# Designing a Minibinder Against a Hemerythrin Domain-Containing Protein: An Annotated Walk-Through

The target was a hemerythrin domain-containing protein from *Rhodosalinus sediminis*, possibly one domain of a longer chain. The binder was an 81-residue minibinder.

Target sequence: MTSHARDPRRGDCRSPTPPRLLSDPLGVLHEDHLRERHVCAILDRLAAGETVARRDLDQAAGFLGTELALHIADEEADLFPLLRRRCAPEDEIAPVLVRLEADHLHAGVDTPGIVAAVRAGPDRLDATGREGLRRYANHARRHLILENAIVLPFARLRLAPGDLETLGGRMMRRRGIMAPTVARDAGDAADSGPETWE

Starting binder sequence: SKEEKRKKLIEELRKLLGKNFPDELEELVDLFESADDDDDEVKEEIKEQLKFIVDKIGNEELKKLVEESDDVKKFFDDLFK

Modelled complex:
């Protein structure tokens, strides 16, 4: 276990991302990735036939069923467009983002079935269902590796402080959390998003 | 020296990637090693992912340091065998 796993600022699949991290939007995204990895560990335990507490199954199903969609929206509606605007041509970020968007679509097809299996619990799984959980978790892990190794580092390198403020404000609004300065001063164009102000 | 260049590379990678880079490579190696021996599609996908990561974070200086560091070079060479 690394010192990173004992950081009090980090979450797990049982807890929503701490609100204090919303001042660091890339940190929120990284925390969501850690939470998804915890969910993948729960899926592995189910696939191995281990007993998993009902509370952990419910929290994992809750993450996959609702919070994952917020995370994907943060990336596809806000972060990825900013990266397309800010990355240099030699970064070749567009093919990476296309692959990640395809991963999101493929996972979206499978996720409802995974949620149902998690909610039903281990007694309802046969060998095919257990293998499905394992494949889903490993696909998610490969996806998260690209986000952590490529996307977040380029975001830290290329996005300006104003871009990060915009990203954080959009993420807060998506969650119903008001940003006092940004919310009072901005004429909000809810349908078009910040990068399409024209 | 070679060791000084390797340490400098590691420091630059930490600045760009934070704590994610070593963990992600190690995890991807774990996924490769845990894949079924006859699952050629998953193993090839993982090799392509490693290549993506190296190509996106690599520049000519990074590539030289990887080639000059025996530990790092052996790690990558072993992954592509």
């Amino acid at each position: 276990m690394t010192s990173h796993a004992r950081d009090p600022r980090r979450g797990d699949c049982r807890s929503p991302t701490p609100p204090r991290l919303l001042s660091d939007p890339l940190g929120v995204l990284h925390e969501d990735h850690l939470r998804e990895r915890h969910v993948c560990a729960i899926l592995d335990r189910l696939a191995a036939g281990e007993t998993v507490a009902r509370r952990d199954l419910d929290q994992a199903a809750g993450f996959l069923g609702t919070e994952l969609a917020l995370h994907i929206a943060d990336e596809e509606a806000d972060l990825f467009p900013l990266l397309r605007r800010r990355c240099a041509p030699e970064d070749e970020i567009a093919p990476v983002l296309v692959r990640l968007e395809a991963d999101h679509l493929h996972a979206g097809v499978d996720t409802p079935g995974i949620v149902a299996a998690v909610r039903a619990g281990p007694d309802r799984l046969d060998a095919t269902g257990r293998e499905g959980l394992r494949r889903y978790a490993n696909h998610a892990r490969r996806h998260l590796i690209l986000e952590n190794a490529i996307v977040l580092p380029f975001a830290r390198l290329r996005l300006a402080p104003g871009d990060l403020e915009t990203l954080g404000g959009r993420m807060m609004r998506r969650r119903g959390i008001m940003a006092p300065t940004v919310a009072r001063d901005a004429g909000d164009a809810a349908d078009s998003g910040p990068e399409t102000w024209e | 020296s070679k060791e000084e260049k390797r340490k400098k590379l590691i420091e630059e990678l930490r600045k760009l990637l934070g704590k994610n880079f070593p963990d992600e490579l190690e995890e991807l190696v774990d996924l490769f090693e845990s894949a079924d021996d006859d699952d050629d599609e998953v193993k090839e996908e993982i090799k392509e992912q490693l290549k993506f990561i190296v190509d996106k974070i690599g520049n000519e200086e990074l590539k030289k340091l990887v080639e000059e560091s025996d530990d790092v070079k052996k790690f990558f060479d072993d992954l592509f065998k």

Every structure and every binding outcome below was computed, not measured at the bench.

The site was a mostly helical face of the target. Arginines stood out on it: Arg37, Arg99, Arg135, Arg141 and Arg142. Among them lay nonpolar side chains, including Val96, Ile145, Leu146, Ala149, Ile150 and Phe154. Acidic residues, Asp91, Glu92 and Glu131, sat toward its edges. A binder therefore faced positive charge and greasy surface side by side.

The starting binder had no reliably predicted placement on this face, so its contacts could not be read. Each mutant below was built from the best design so far and compared with it.

## 1. Glu27→Asp

The first swap was Glu27→Asp, in the binder's second helix. With it, the binder was expected to bind less tightly. Aspartate keeps glutamate's negative charge on a side chain one carbon shorter, so reach was the main thing that changed. Neither version had a dependable pose, however, so no lost contact could be blamed. The starting design remained the best design so far.

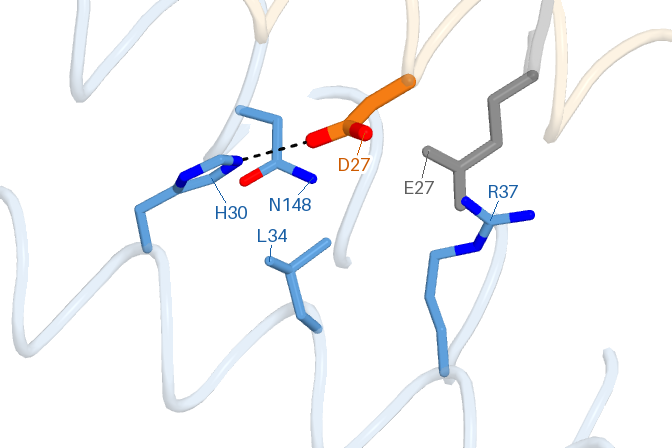
Close-up of Glu27→Asp, with the old side chain in gray, the new one in orange and target residues His30, Leu34, Arg37 and Asn148 in blue; the old binder is laid onto the new pose. The close-ups each come from a single predicted structure, whose polar contacts are dashed; the text counts only contacts that most of the models share.

## 2. Glu27→Met, Phe52→Met and Lys56→Phe

This mutant combined Glu27→Met in helix 2 with Phe52→Met and Lys56→Phe in helix 3. The binder was changed at three places, and what followed for predicted binding was no clear net effect. Two charged side chains had become nonpolar, and an aromatic ring had given way to a flexible thioether chain. Gains and losses may have cancelled, but without a trustworthy pose that could not be checked. None of the three swaps was carried forward.

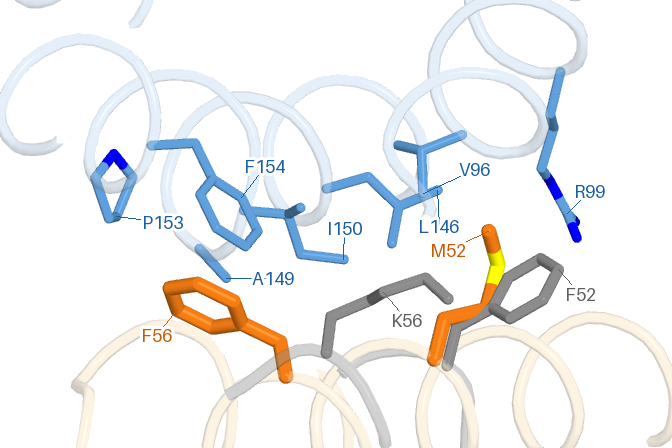
Close-up of Phe52→Met and Lys56→Phe near target residues Val96, Arg99, Leu146, Ala149, Ile150, Pro153 and Phe154.

## 3. Glu27→Leu, Leu31→Tyr and Phe52→Leu

Here Glu27→Leu and Leu31→Tyr altered helix 2, while Phe52→Leu altered helix 3. The model suggested that the trio left affinity for the target lower than before. The mutant lost a negative charge at 27, gained a larger, partly polar ring at 31 and lost a ring at 52. Any of these could have mattered; the combination did not separate them, and the pose was again too uncertain to help. The starting design stayed in place.

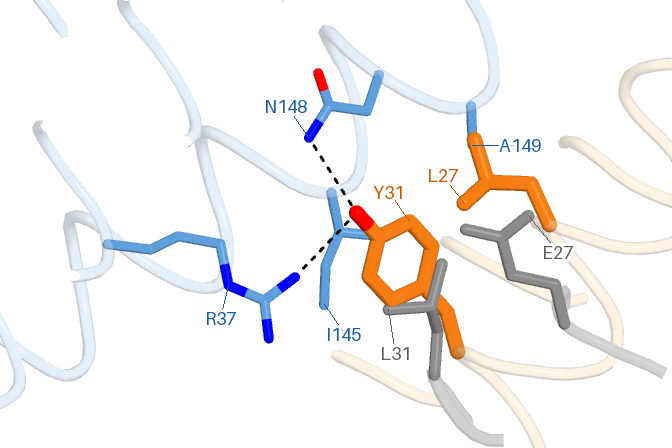
Close-up of Glu27→Leu and Leu31→Tyr near target residues Arg37, Ile145, Asn148 and Ala149, with the old binder laid onto the new pose.

## 4. Leu16→Glu, Glu45→Asn and Lys56→Gln

These swaps were Leu16→Glu in helix 1, and Glu45→Asn and Lys56→Gln in helix 3. Their predicted outcome for engagement of the target was a loss. One nonpolar residue had become charged, and two charged residues had become neutral amides. With three changes at once and no settled interface, the loss could not be assigned to any one of them. All three were dropped.

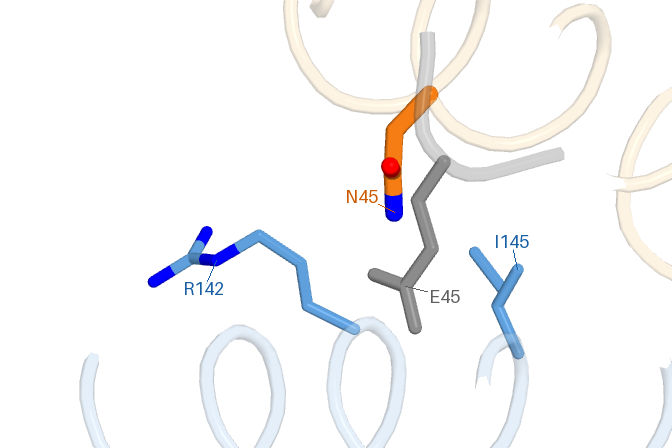
Close-up of Glu45→Asn near target residues Arg142 and Ile145, with the old binder laid onto the new pose.

## 5. Lys56→Phe

Lys56→Phe, one of the swaps from the second mutant, was now made alone in helix 3. With it, the binder appeared, by prediction, to bind the target about as tightly as before. The swap replaced a long, positively charged chain with a neutral aromatic ring. Since neither side chain could be placed with confidence, the contacts did not show why so large a chemical change mattered so little. The starting design was kept.

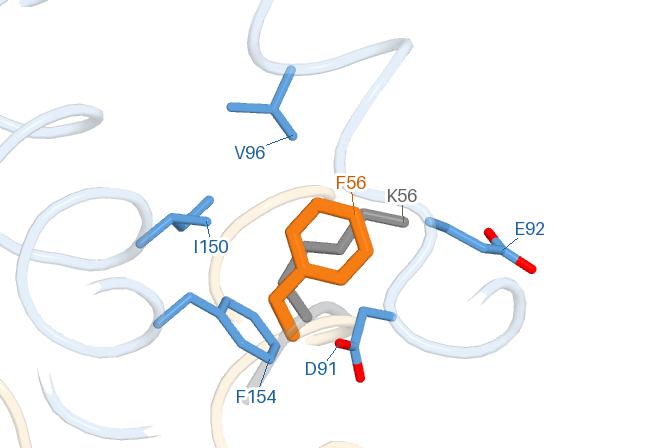
Close-up of Lys56→Phe near target residues Asp91, Glu92, Val96, Ile150 and Phe154.

## 6. Ser34→Gln, Asp37→Glu and Glu45→Asp

Ser34→Gln sat at the end of helix 2, Asp37→Glu in the following loop and Glu45→Asp in helix 3. With all three, the binder was expected to bind more tightly. An interface could now be read: Asp45 formed salt bridges with the target's Arg99 and Arg142, while Gln34 and Glu37 made no lasting contact with the target. An acid between two arginines is sound charge pairing, but the swaps came together, so Asp45 could not be given sole credit. All three were carried forward.

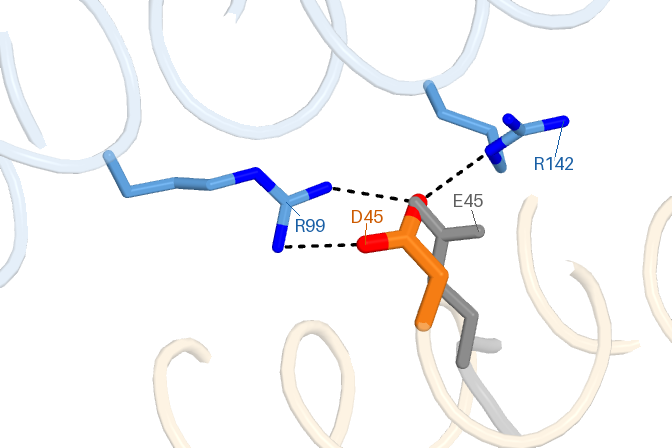
Close-up of Glu45→Asp near target residues Arg99 and Arg142.

## 7. Phe52→Met

Phe52→Met, seen earlier in a group, was now made alone in helix 3. The binder was changed by this one swap, and what followed for predicted binding was enhancement. Phe52 had lain against the target's Pro95, Val96, Arg99 and Leu146; Met52 kept only Leu146, and the binder's Lys56 lost its packing on Glu92. The tally of contacts therefore pointed the other way and did not explain the gain. Met52 joined the best design so far.

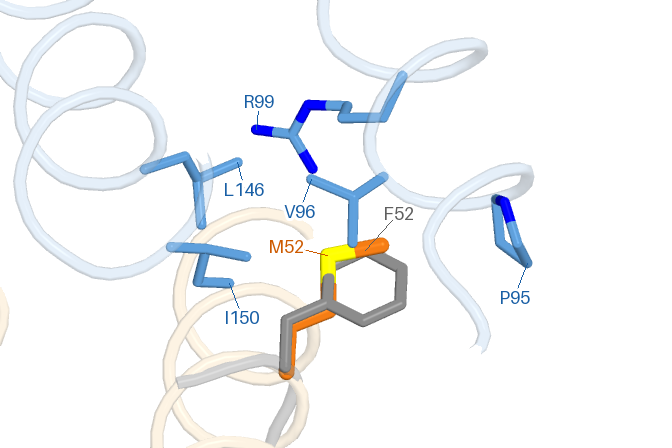
Close-up of Phe52→Met near target residues Pro95, Val96, Arg99, Leu146 and Ile150.

## 8. Asp45→Asn

This mutant carried Asp45→Asn in helix 3. The model suggested that the swap left affinity for the target lower than before. Asp45 had bridged Arg99 and Arg142; Asn45 still hydrogen-bonded to both, but without a negative charge. The likely reason is that a neutral amide pairs more weakly with two arginines than an acid does. Asp45 was retained.

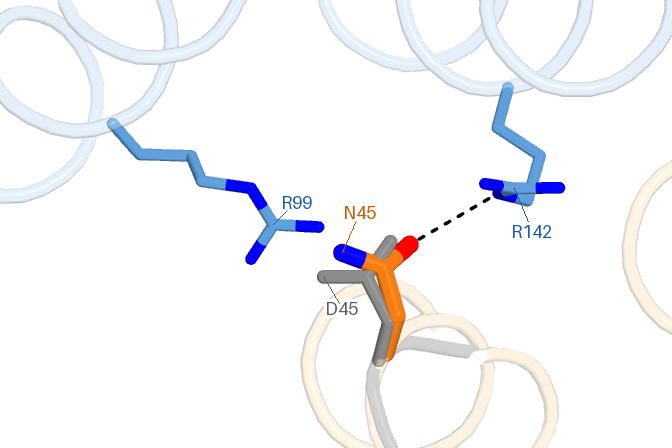
Close-up of Asp45→Asn near target residues Arg99 and Arg142.

## 9. Lys56→Tyr

Lys56→Tyr placed an aromatic ring near the far end of helix 3. Its predicted outcome for engagement of the target was a loss. Lys56 had hydrogen-bonded to the backbone of the target's Asp91 and Glu92 while its chain lay along Ile150 and Phe154. Tyr56 kept those two nonpolar neighbors and added Ala149 and Pro153, but gave up the hydrogen bonds. Losing that polar anchor, and a positive charge near two acids, probably outweighed the extra packing. Phe56 had made little difference earlier, but on a binder whose pose was unresolved. Lys56 stayed.

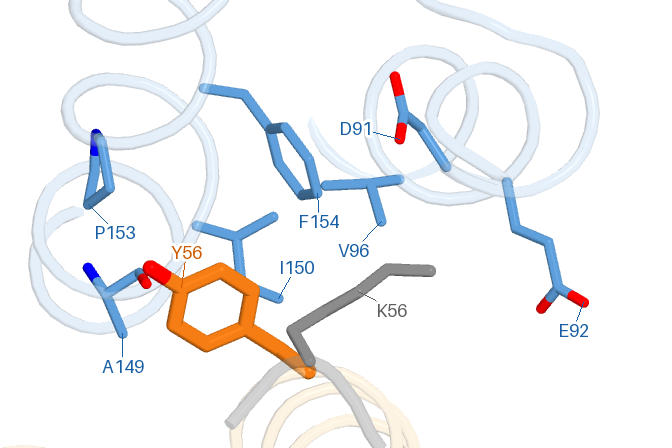
Close-up of Lys56→Tyr near target residues Asp91, Glu92, Val96, Ala149, Ile150, Pro153 and Phe154.

## 10. Gln49→Asp

Gln49→Asp changed a residue one helical turn beyond Asp45. With it, the binder appeared, by prediction, to bind the target about as tightly as before. Gln49 had packed against Arg99, Arg142 and Leu146. Asp49 kept Leu146 and formed a salt bridge with Arg99, but Asp45 lost its own bridge to that arginine. One charge pair seems to have been exchanged for another, which would fit the level result. Gln49 was kept.

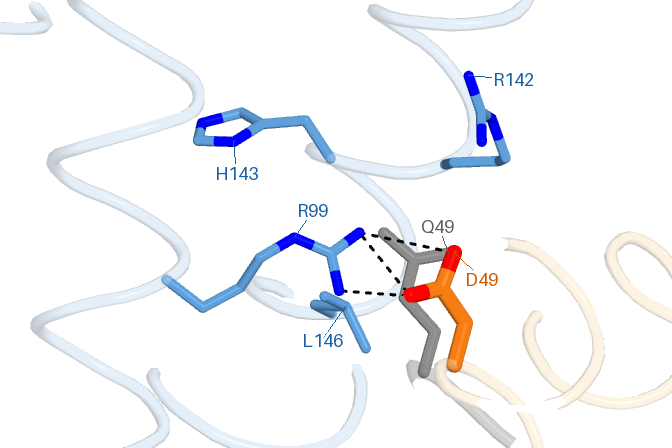
Close-up of Gln49→Asp near target residues Arg99, Arg142, His143 and Leu146.

## 11. Gln49→Trp

At the same position, this mutant carried Gln49→Trp. With it, the binder was expected to bind far less tightly. Gln49's packing on Arg99, Arg142 and Leu146 could no longer be relied on, because the mutant had no confident placement. The large indole was probably too bulky for a spot that had held a mid-sized side chain. The swap was discarded.

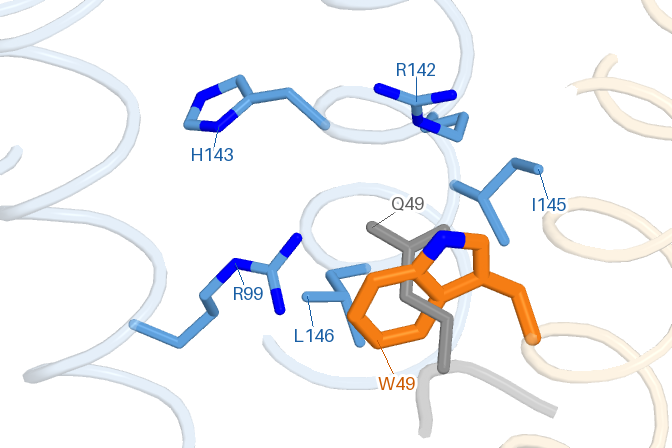
Close-up of Gln49→Trp near target residues Arg99, Arg142, His143, Ile145 and Leu146.

## 12. Leu28→Tyr

Leu28→Tyr fell in helix 2. The binder was changed by a larger side chain bearing a hydroxyl, and what followed for predicted binding was impairment. Leu28 had packed against the target's Ile145, a simple nonpolar match; with Tyr28 the pose became unreliable. Extra size or the added polar group may have disturbed that match, though the model could not show which. Leu28 remained.

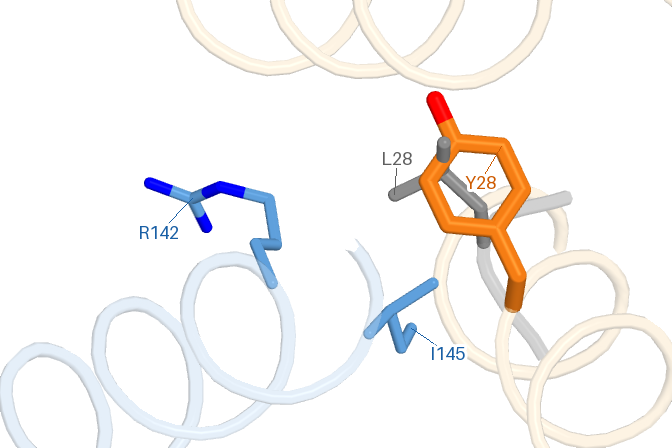
Close-up of Leu28→Tyr near target residues Arg142 and Ile145.

## 13. Ile53→Asp

Ile53→Asp put an acid in the middle of helix 3. The model suggested that the swap left affinity for the target lower than before. Ile53 had nestled against Leu146, Ala149 and Ile150, all nonpolar. A negative charge gains nothing from such neighbors and pays to leave water, which probably explains the loss, along with that of a dependable pose. Ile53 was kept.

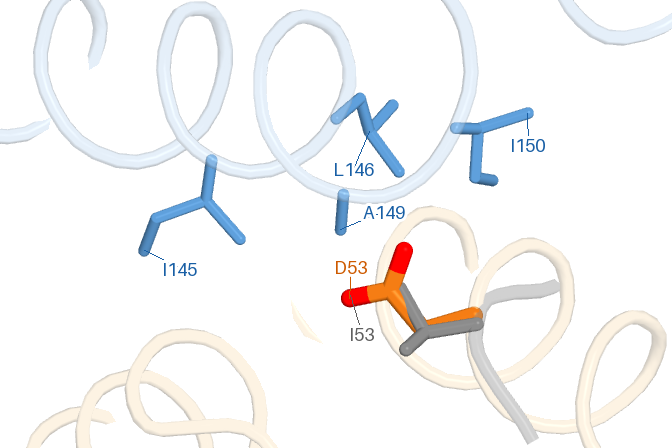
Close-up of Ile53→Asp near target residues Ile145, Leu146, Ala149 and Ile150, with the mutant laid onto the earlier design's pose.

## 14. Asp45→Trp

Asp45→Trp returned to the residue facing the two arginines. Its predicted outcome for engagement of the target was a large loss. Asp45's salt bridges with Arg99 and Arg142 had no counterpart in a neutral, much bulkier tryptophan, and the predicted placement fell apart. Missing charge and excess size are both plausible causes. Asp45 stayed.

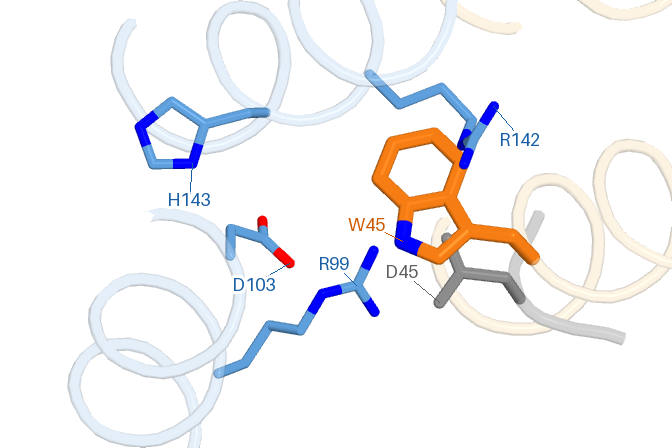
Close-up of Asp45→Trp near target residues Arg99, Asp103, Arg142 and His143, with the mutant laid onto the earlier design's pose.

## 15. Gln49→Val

Gln49→Val introduced a small, branched, nonpolar side chain in helix 3. With it, the binder appeared, by prediction, to bind the target more tightly. Gln49 had touched Arg99, Arg142 and Leu146, whereas Val49 packed on Leu146 alone. Fewer contacts came with a better prediction, perhaps because valine suits a leucine neighbor without burying a polar amide. Val49 was carried forward.

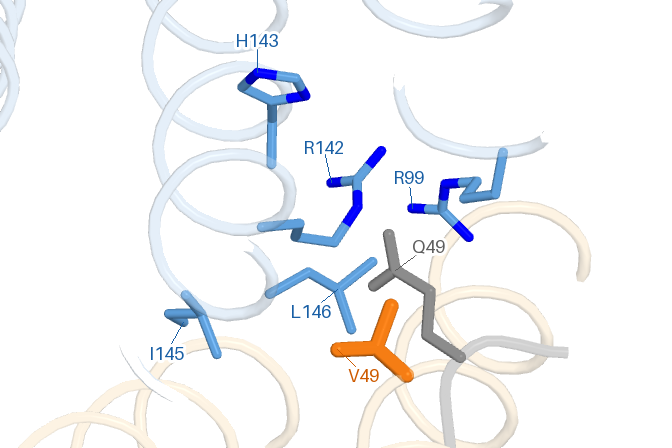
Close-up of Gln49→Val near target residues Arg99, Arg142, His143, Ile145 and Leu146.

## 16. Ile57→Ser

Ile57→Ser exchanged a nonpolar residue for a small polar one near the end of helix 3. With it, the binder was expected to bind far more tightly. Neither Ile57 nor Ser57 held a steady contact with the target. Elsewhere, the binder's Leu31 gained packing on Arg142 and Val49 on Ile145. Those modest additions fit the direction of the change but hardly account for its size. Ser57 was carried forward.

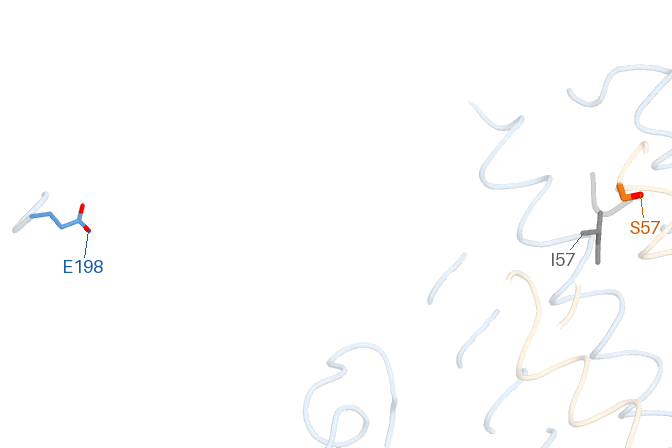
Close-up of Ile57→Ser, with target residue Glu198 drawn.

## 17. Asp30→Glu

Asp30→Glu lengthened an acidic side chain in helix 2 by one carbon. The binder was changed only slightly in chemistry, yet what followed for predicted binding was severe impairment. Neither acid steadily touched the target, and the binder's Ile46 even gained packing on Arg142. The contacts left this loss unexplained. Asp30 was kept.

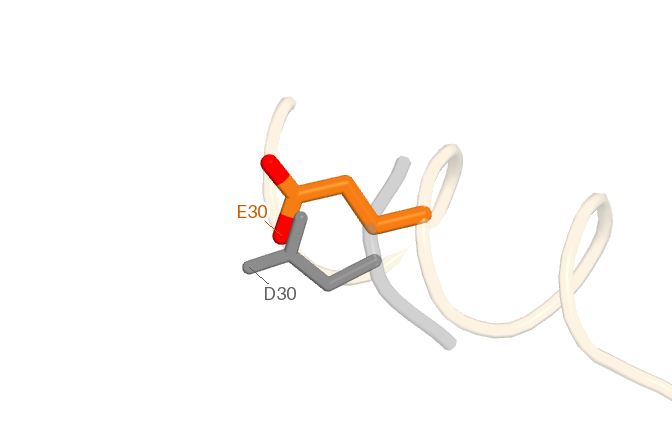
Close-up of Asp30→Glu, where no target residue lies close enough to be drawn.

## The design that stood at the end

The best design overall was the Ile57→Ser mutant, which also carried Ser34→Gln, Asp37→Glu, Glu45→Asp, Phe52→Met and Gln49→Val. It was predicted to bind far better than the starting binder, through a confidently modelled interface.

Final binder sequence: SKEEKRKKLIEELRKLLGKNFPDELEELVDLFEQADEDDDEVKEDIKEVLKMIVDKSGNEELKKLVEESDDVKKFFDDLFK

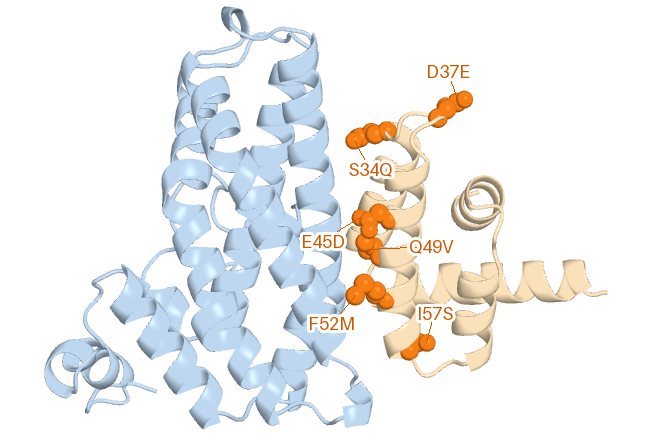
The whole final complex, with the target in pale blue, the binder in pale orange and the side chains that differ from the start as orange spheres.

## What this target wanted from a binder

The predictions favored acids facing the arginines. At position 45, aspartate bridged Arg99 and Arg142, and both asparagine and tryptophan did worse in its place. In the final model, Glu27 bridged Arg37 and Arg141, and Asp39 bridged Arg135. Shortening Glu27 to aspartate was unfavorable even before the pose was clear.

Between the charges, the predictions favored fitted nonpolar side chains: Leu28 on Ile145, Ile53 on Ala149 and Ile150, and Val49 on Ile145 and Leu146. Tyrosine at 28, aspartate at 53 and tryptophan at 49 were all unfavorable. Methionine at 52 was preferred to phenylalanine when tested alone, and in the final model it reached Val96, Arg99 and Leu146.

Position 56 called for a long chain with a polar, positively charged end. Lysine lay along Ile150 and Phe154 while hydrogen-bonding to the backbone of Asp91 and Glu92. Tyrosine was worse there; the evidence on phenylalanine and glutamine came from the unresolved starting pose, and for glutamine from a group of swaps, so it was weaker.

The things to avoid were bulk at 45 and 49, a buried acid at 53, and negative charge near Glu131, where the final binder's own Asp36 still sat uncomfortably close. Positions 30 and 57 added a caution: neither touched the target steadily, yet swaps there shifted the predictions strongly, so residues outside the interface deserved testing too.